Substitutions in a nanobody modelled against PurQ

The target is PurQ, a subunit of phosphoribosylformylglycinamidine synthase, an enzyme of purine biosynthesis. The site combines surface loops with parts of nearby helices, offering exposed backbone, several acidic side chains and a nonpolar patch.

Target sequence: MKFAVIQFPGSNCDLDMLHAIRDSLGEEAEYIWHAETSLAGFDAVLLPGGFSYGDYLRTGAIAKFSSIMPEVLRFAEMGKPVLGVCNGFQILTEIGLLPGALIRNNNLHFICKTVPLRVANASTMFTELYEEGEIIQVPVAHGEGNYYCDDETLLKLKENNQIVFTYDSVNPNGSRADIAGIVNERGNVLGMMPHPERAVEEIIGGTDGLRLFESVVKAWKEEQVNA

Starting nanobody sequence: EVQLVESGGGTVQPGGSLRLSCEVSGTIRKIRIMGWDRQAPGKQRELVATITNKGGIKYADSVKGRFAISRDKDKNTVYLEMNNLKPEDTAVYYCDVRYVLLGGFGMPRSWGQGTQVTVSS

The two are predicted to dock like this:
């Protein structure tokens, strides 16, 4: 399976994402610069985060003006896998693939730690290898990780089974309904604030993030073999 | 293409019971989530119950303890046992399925045509 890792100016998590796919997952991954215009030959798109502190305004401009975004939109409309992590999640909301917005943490502090998440929906292509209600340990590193949506949107997310991860016991950023990650209505686009690419090796934040990528590979292999 | 065939609706007295069923067929690789929605006249459609492919079950608060959802994996069939029925349960009940087509990803959603449940006072 071949993953496109989109590179943005000032991103520092793109390398972690590439290594997670190549070294921990054992699949193919390549960088695609955000100013390129083609995703031909790729099976999945990864939007990494790790932009500089205070860059959430720049994320909106990147989403609006990057030449690769029309291809990301088409890739998602084809039903192919798309994952946005941290600033990548914000990009997915800015281009309209996911509802809601990411705003400043309610305590106005940058947070960098491993947090417990609850797997609220283990029946997505991204969570096949998790159990429903399982608690996993995944790193967060952000100042603008506070997920916001209005009441109507929250009801739709709940009724459409779009809430995939929630913060367990402690909400680090004030995100509405403890939301840590959501899918689109079709379930092929995942946005999340925690960094699964930093939880793929026991020494570096544990392995609770690896099963997310393995779930995507499992779904891909099933599509290739099953009729 | 996916086809959903609902059955088991009807008219009952308050306190009565009904069993809804929905059989899912078509070019499906996997069924991820099965469930039931309902819509009373002049009201918005609401989720009643869901069951996941991993056995996770959720109910609306208004039906908890009275309704039971189950599935038959071999027949791709979901059931709703409705007990102690009340006049406010009167609605069209829709089968609600998330699945994966052959050659597809994600979890597209389909609803059935609906089956009428009437609880006459």
């Amino acid at each position: 399976m071949k993953f496109a890792v989109i590179q943005f100016p000032g991103s520092n998590c793109d390398l972690d994402m590439l290594h997670a796919i190549r070294d921990s997952l054992g699949e193919e991954a390549e960088y695609i610069w955000h100013a390129e215009t083609s995703l031909a030959g790729f099976d999945a798109v990864l939007l990494p985060g790790g932009f500089s502190y205070g860059d959430y305004l720049r994320t909106g401009a990147i989403a609006k003006f990057s030449s690769i975004m029309p291809e990301v939109l088409r890739f998602a409309e084809m039903g192919k896998p798309v994952l946005g992590v941290c600033n990548g999640f914000q990009i997915l909301t800015e281009i309209g693939l996911l509802p809601g917005a990411l705003i400043r943490n309610n305590n106005l502090h940058f947070i960098c730690k491993t947090v417990p998440l609850r797997v609220a929906n283990a029946s997505t292509m991204f969570t096949e290898l998790y159990e429903e209600g399982e608690i996993i340990q995944v790193p967060v590193a952000h100042g603008e990780g506070n997920y916001y949506c209005d009441d109507e949107t929250l009801l739709k997310l709940k009724e459409n089974n779009q809430i995939v991860f929630t913060y367990d016991s402690v909400n680090p950023n004030g995100s509405r309904a403890d939301i840590a990650g959501i899918v689109n209505e079709r379930g092929n686009v995942l946005g999340m604030m925690p960094h699964p690419e930093r939880a793929v090796e026991e020494i570096i934040g544990g392995t609770d993030g690896l099963r997310l990528f393995e779930s995507v590979v499992k779904a891909w292999k099933e599509e290739q073999v099953n009729a | 293409e996916v086809q959903l065939v609902e059955s088991g609706g009807g008219t009952v007295q308050p306190g009565g019971s009904l069993r809804l069923s929905c059989e899912v067929s078509g070019t499906i690789r996997k069924i991820r989530i099965m469930g039931w929605d309902r819509q009373a006249p002049g009201k918005q459609r609401e989720l009643v119950a869901t069951i996941t492919n991993k056995g996770g079950i959720k109910y609306a608060d208004s039906v908890k303890g009275r309704f039971a959802i189950s599935r038959d994996k071999d027949k791709n069939t979901v059931y709703l046992e409705m007990n102690n029925l009340k006049p406010e349960d009167t609605a069209v009940y829709y089968c609600d399925v998330r699945y994966v087509l052959l050659g597809g990803f994600g979890m597209p959603r389909s609803w059935g045509q609906g089956t009428q449940v009437t609880v006459s006072s």

Every structure and effect described here is computed, and none is measured. Numbering runs sequentially along each chain rather than by an antibody scheme.

In the starting model, the binder's CDR1 and CDR2 loops meet the target loop from Ala122 to Tyr130, and CDR1 also reaches the helix carrying Glu222. CDR3 spans target Glu159 to Asn161, the loop around Arg186, and the patch containing Pro81, Met125 and Trp220. Each design makes one substitution in the running best, which at first is the starting nanobody.

The predicted binding call for R98T, in CDR3, is a large loss. Binder Arg98 lies against target Asn160 and hydrogen bonds to Asn161 and to the backbone of Asn160 and Glu185. Threonine is probably too short to reach these partners, though the variant cannot be placed reliably enough to inspect.

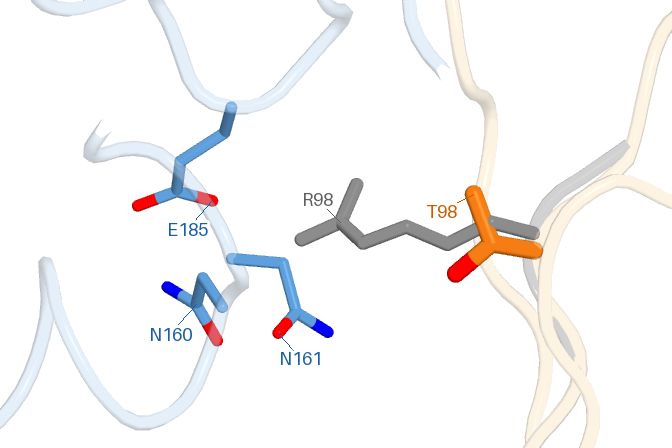
R98T is shown with the old side chain in gray, the new one in orange, and target Asn160, Asn161 and Glu185 in blue. In every panel, a dashed line is a polar contact in that particular model; the text follows the consensus of the predictions, so the two can differ.

Judged against the running best, P108K in CDR3 confers essentially no change in predicted binding. Binder Pro108 rests against target Arg186, and lysine puts a like charge near that residue. Binder Phe105 and Met107 gain packing while Arg32, Ile33 and Arg98 give up some contact, so the effects may cancel. Proline stays.

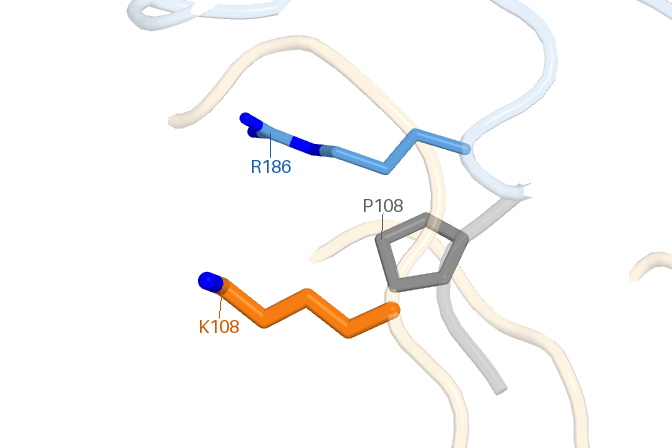
P108K is shown beside target Arg186.

The K54F variant is predicted to bind much less avidly than the running best. In CDR2, binder Lys54 sits against target Ala122 and hydrogen bonds to the backbone of Ala122, Thr127, Glu128 and Tyr130. An ammonium group suits a cluster of backbone carbonyls, whereas a phenyl ring cannot donate such bonds. That may be why no dependable complex emerges.

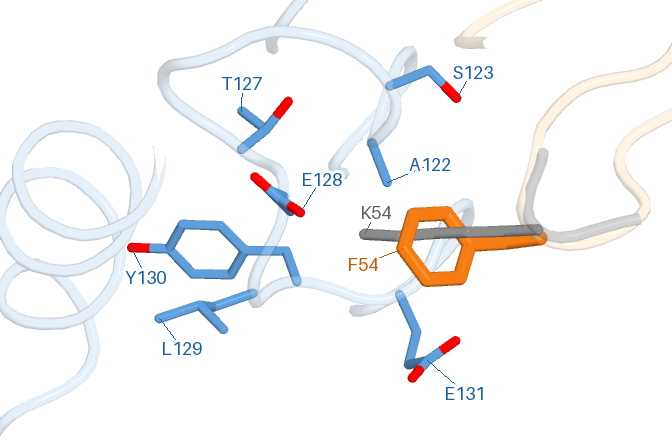
K54F is shown with target Ala122, Ser123 and Thr127 through Glu131.

K54S, at the same position, is computed to be strongly unfavorable. The binder's placement again becomes uncertain. Serine is small and polar, so the bulk of phenylalanine cannot explain both results. More likely the target loop calls for the reach and charged tip of lysine, which is retained.

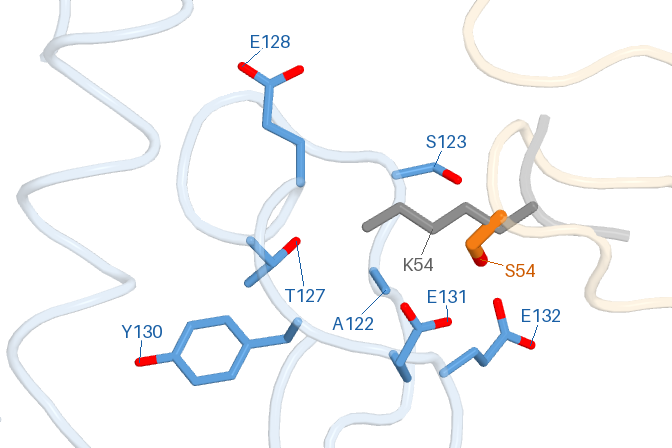
K54S is shown with target residues including Ala122, Thr127, Glu128 and Tyr130.

The M107Q change in CDR3 hurts modelled binding. Binder Met107 nestles against target Thr124, Asn161 and Gly187, and its backbone hydrogen bonds to that of Arg186. Glutamine keeps the backbone bond but loses the packing, and binder Arg32 and Arg98 also shed hydrogen bonds. The side chains are similar in length, which suggests that the nonpolar character of methionine matters. It stays.

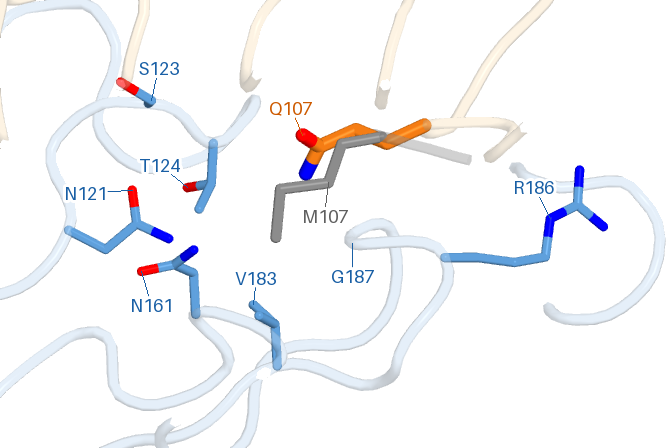
M107Q is shown with target residues including Thr124, Asn161, Arg186 and Gly187.

When R109K is introduced into CDR3 of the running best, predicted binding declines. Binder Arg109 hydrogen bonds to target Asn160 and the backbone of Glu159, while lysine only grazes them. The bond from binder Arg98 to target Asn161 goes too. Since charge is conserved, the broad, hydrogen-donating guanidinium group seems to be what counts, and arginine is kept.

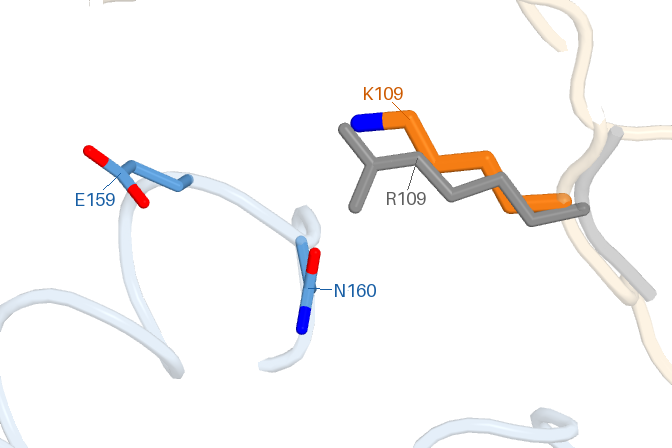
R109K is shown with target Glu159 and Asn160.

For R98L, the predicted binding call is a large loss. Leucine offers more nonpolar surface than threonine, yet it too leaves the complex without a trustworthy arrangement. Both results fit the idea that binder Arg98 is needed for its long polar reach toward target Asn160 and Asn161.

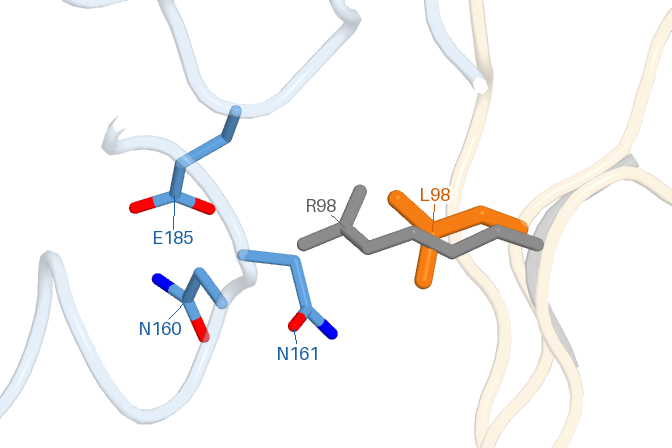
R98L is shown with target Asn160, Asn161 and Glu185.

Compared with the running best, G104H in CDR3 confers diminished binding in the model. Glycine and histidine alike make only marginal contact with target Glu223, so the local contacts do not explain the decline. Elsewhere, binder Arg98 loses contacts with target Asn160 and Asn161, and binder Arg29 with target Asn226. Replacing a flexible glycine may shift the loop, and the substitution is dropped.

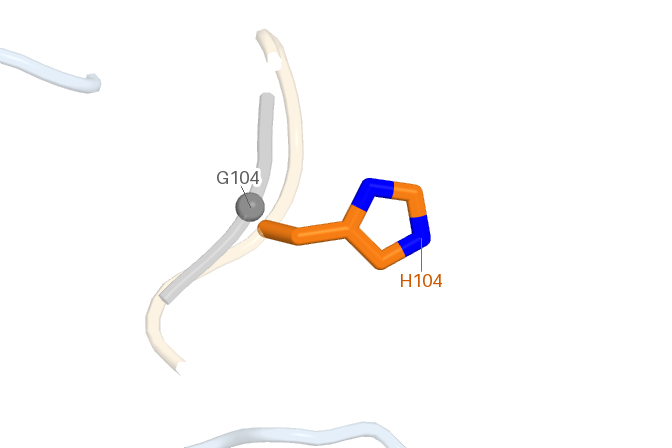
G104H is shown with no target residue near enough to draw.

The R29T variant is expected to bind about as well as the running best. In CDR1, binder Arg29 lies along target Glu222, Glu223 and Asn226 and forms a salt bridge with Glu222. Threonine keeps only the contact with Asn226. Surface salt bridges often contribute little because water competes for both charges, which may be the case here. The running best is unchanged.

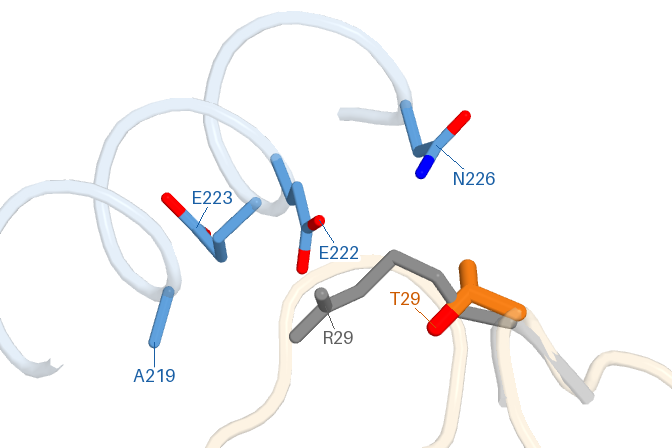
R29T is shown with target Ala219, Glu222, Glu223 and Asn226.

G106L, in CDR3, is predicted to be strongly unfavorable. Binder Gly106 just brushes target Met125, Arg186, Gly187 and Asn188, and with leucine there is no reliable bound structure. There may be no room for a side chain, or the loop may need a backbone shape that favors glycine. Light contact does not guarantee that a position is free to change.

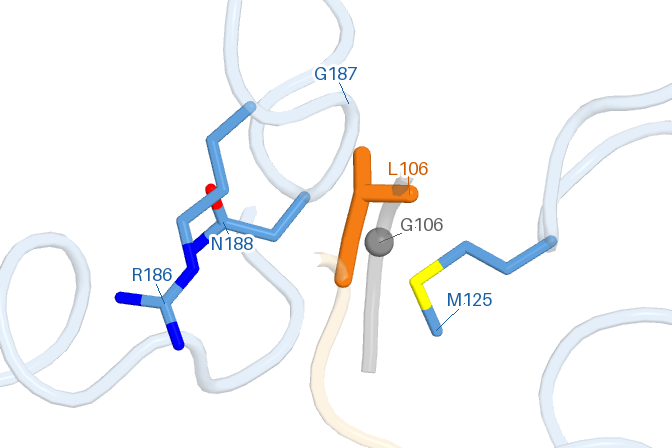
G106L is laid onto the earlier design's pose, with target Met125, Arg186, Gly187 and Asn188.

The R32T change in CDR1 greatly hurts predicted binding. Binder Arg32 hydrogen bonds to the backbone of target Ser123, leans on Ser123 and Met125, and forms a salt bridge with Glu128. Threonine scarcely reaches Ser123. New contacts with target Glu223 and Gly79 appear elsewhere, but they seem not to make up for the looser hold on this loop, so Arg32 stays.

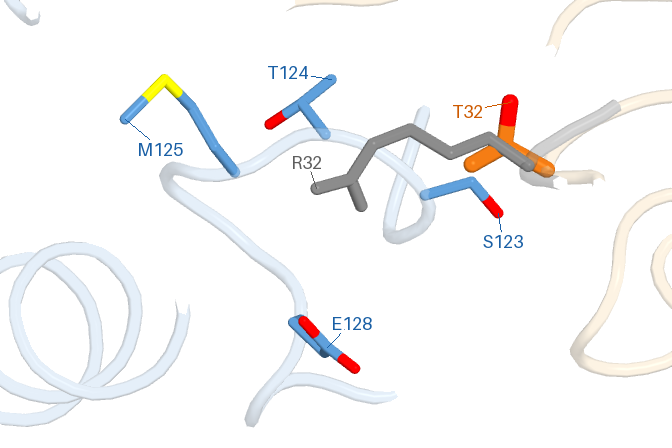
R32T is shown with target Ser123, Thr124, Met125 and Glu128.

When P108D is introduced into the running best, predicted binding improves. Aspartate itself has little contact with target Arg186, but binder Met107 now presses against that residue, and binder Gly106 gains a backbone hydrogen bond with target Gly79. Binder Arg32, Ile33 and Arg98 give up the same contacts as in P108K. Because lysine also brings the Met107 contact without a gain, removing proline seems insufficient. A negative charge near Arg186, or the new backbone bond, may make the difference. This design becomes the running best.

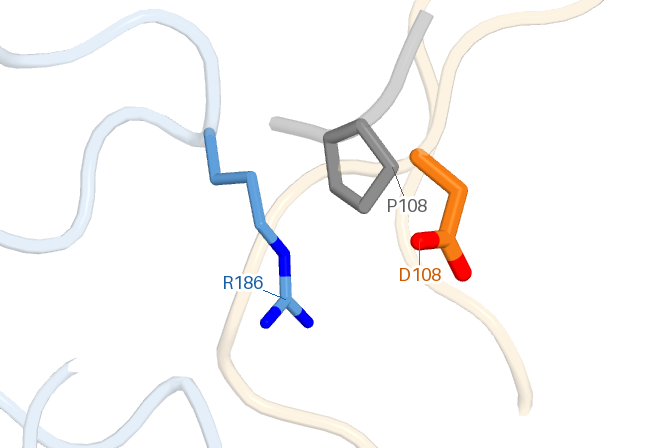
P108D is shown beside target Arg186.

The computed binding call for L101G, in CDR3, is no appreciable change. Neither leucine nor glycine has a consistent partner on the target, which fits the result. Elsewhere, binder Lys58 gains a hydrogen bond to the backbone of target Lys158, and binder Arg29 loses its salt bridge. The substitution is not carried forward.

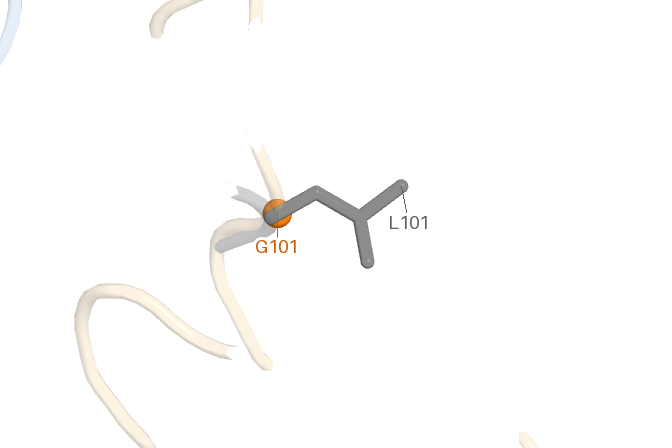
L101G is shown with no target residue near enough to draw.

Judged against the running best, R98N confers greatly diminished predicted binding. In this background, binder Arg98 no longer bonds to target Glu185 but still holds Asn160 and Asn161. Asparagine manages only a faint contact with Asn161, and binder Leu47 parts from target Glu159. A polar group is apparently not enough without the length or charge of arginine, which remains.

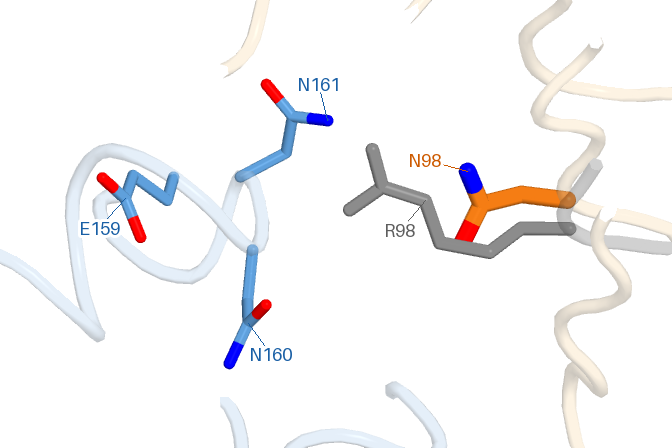
R98N is shown with target Glu159, Asn160 and Asn161.

The F105M variant is expected to bind more avidly than the running best. At this CDR3 position, methionine touches the same target residues as phenylalanine: Pro81, Met125, Ala219, Trp220 and Glu223. A salt bridge also appears between binder Asp108 and target Arg186. The flexible side chain may fit the patch better than a rigid ring and let the loop settle. F105M joins P108D in the running best.

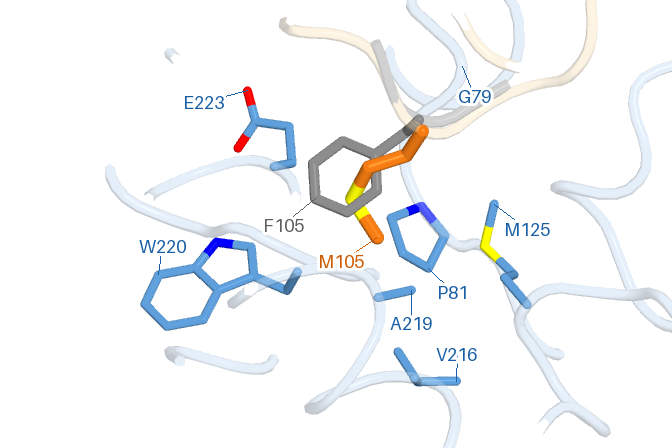
F105M is shown with target residues including Pro81, Met125, Ala219, Trp220 and Glu223.

K58Q, in CDR2, is modelled as favorable. Lysine and glutamine both hydrogen bond to the backbone of target Lys158. Binder Thr52 gains packing against target Ser123, while the salt bridge from binder Asp108 disappears. Keeping the hydrogen bond while removing a positive charge near a target lysine may help, though the contacts do not settle the cause. The substitution is kept.

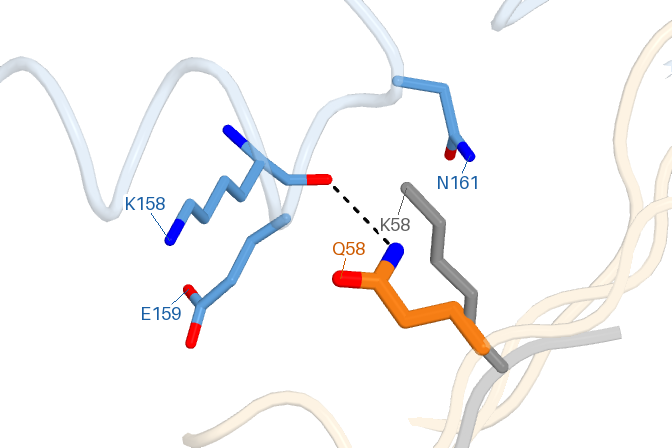
K58Q is shown with target Lys158, Glu159 and Asn161.

The best design overall carries K58Q, F105M and P108D, and its predicted binding is far better than that of the starting nanobody, with a confidently modelled interface.

Final nanobody sequence: EVQLVESGGGTVQPGGSLRLSCEVSGTIRKIRIMGWDRQAPGKQRELVATITNKGGIQYADSVKGRFAISRDKDKNTVYLEMNNLKPEDTAVYYCDVRYVLLGGMGMDRSWGQGTQVTVSS

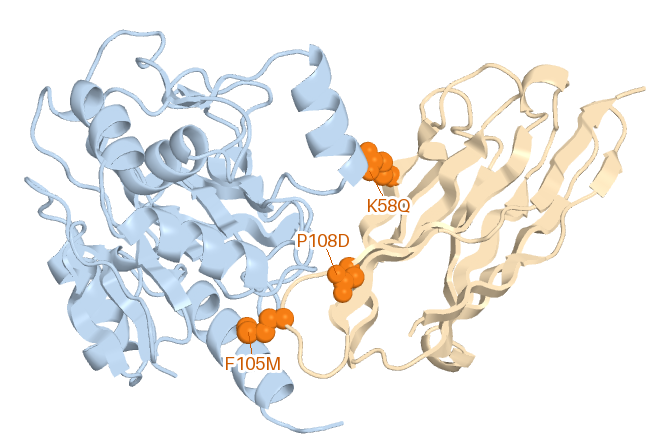
The final complex is shown with the target in pale blue, the binder in pale orange, and the side chains that differ from the start as orange spheres.

For this target, the predictions favor long, positively charged hydrogen bond donors that reach exposed backbone. Binder Arg32 and Lys54 hold the target loop from Ala122 to Tyr130, while binder Arg98 and Arg109 hold the region around target Asn160. They also favor flexible nonpolar side chains in CDR3, with binder Met105 on the patch around target Trp220 and binder Met107 beside target Arg186. Aspartate is preferred at binder position 108, near that same arginine, and neutral glutamine at position 58, near target Lys158. Binder positions 29 and 101 tolerate the smaller residues tried.

The predictions argue against shortening binder Arg32, Lys54 or Arg98, putting an aromatic ring at position 54, exchanging Arg109 for lysine, making position 107 polar, or placing bulky side chains at Gly104 and Gly106.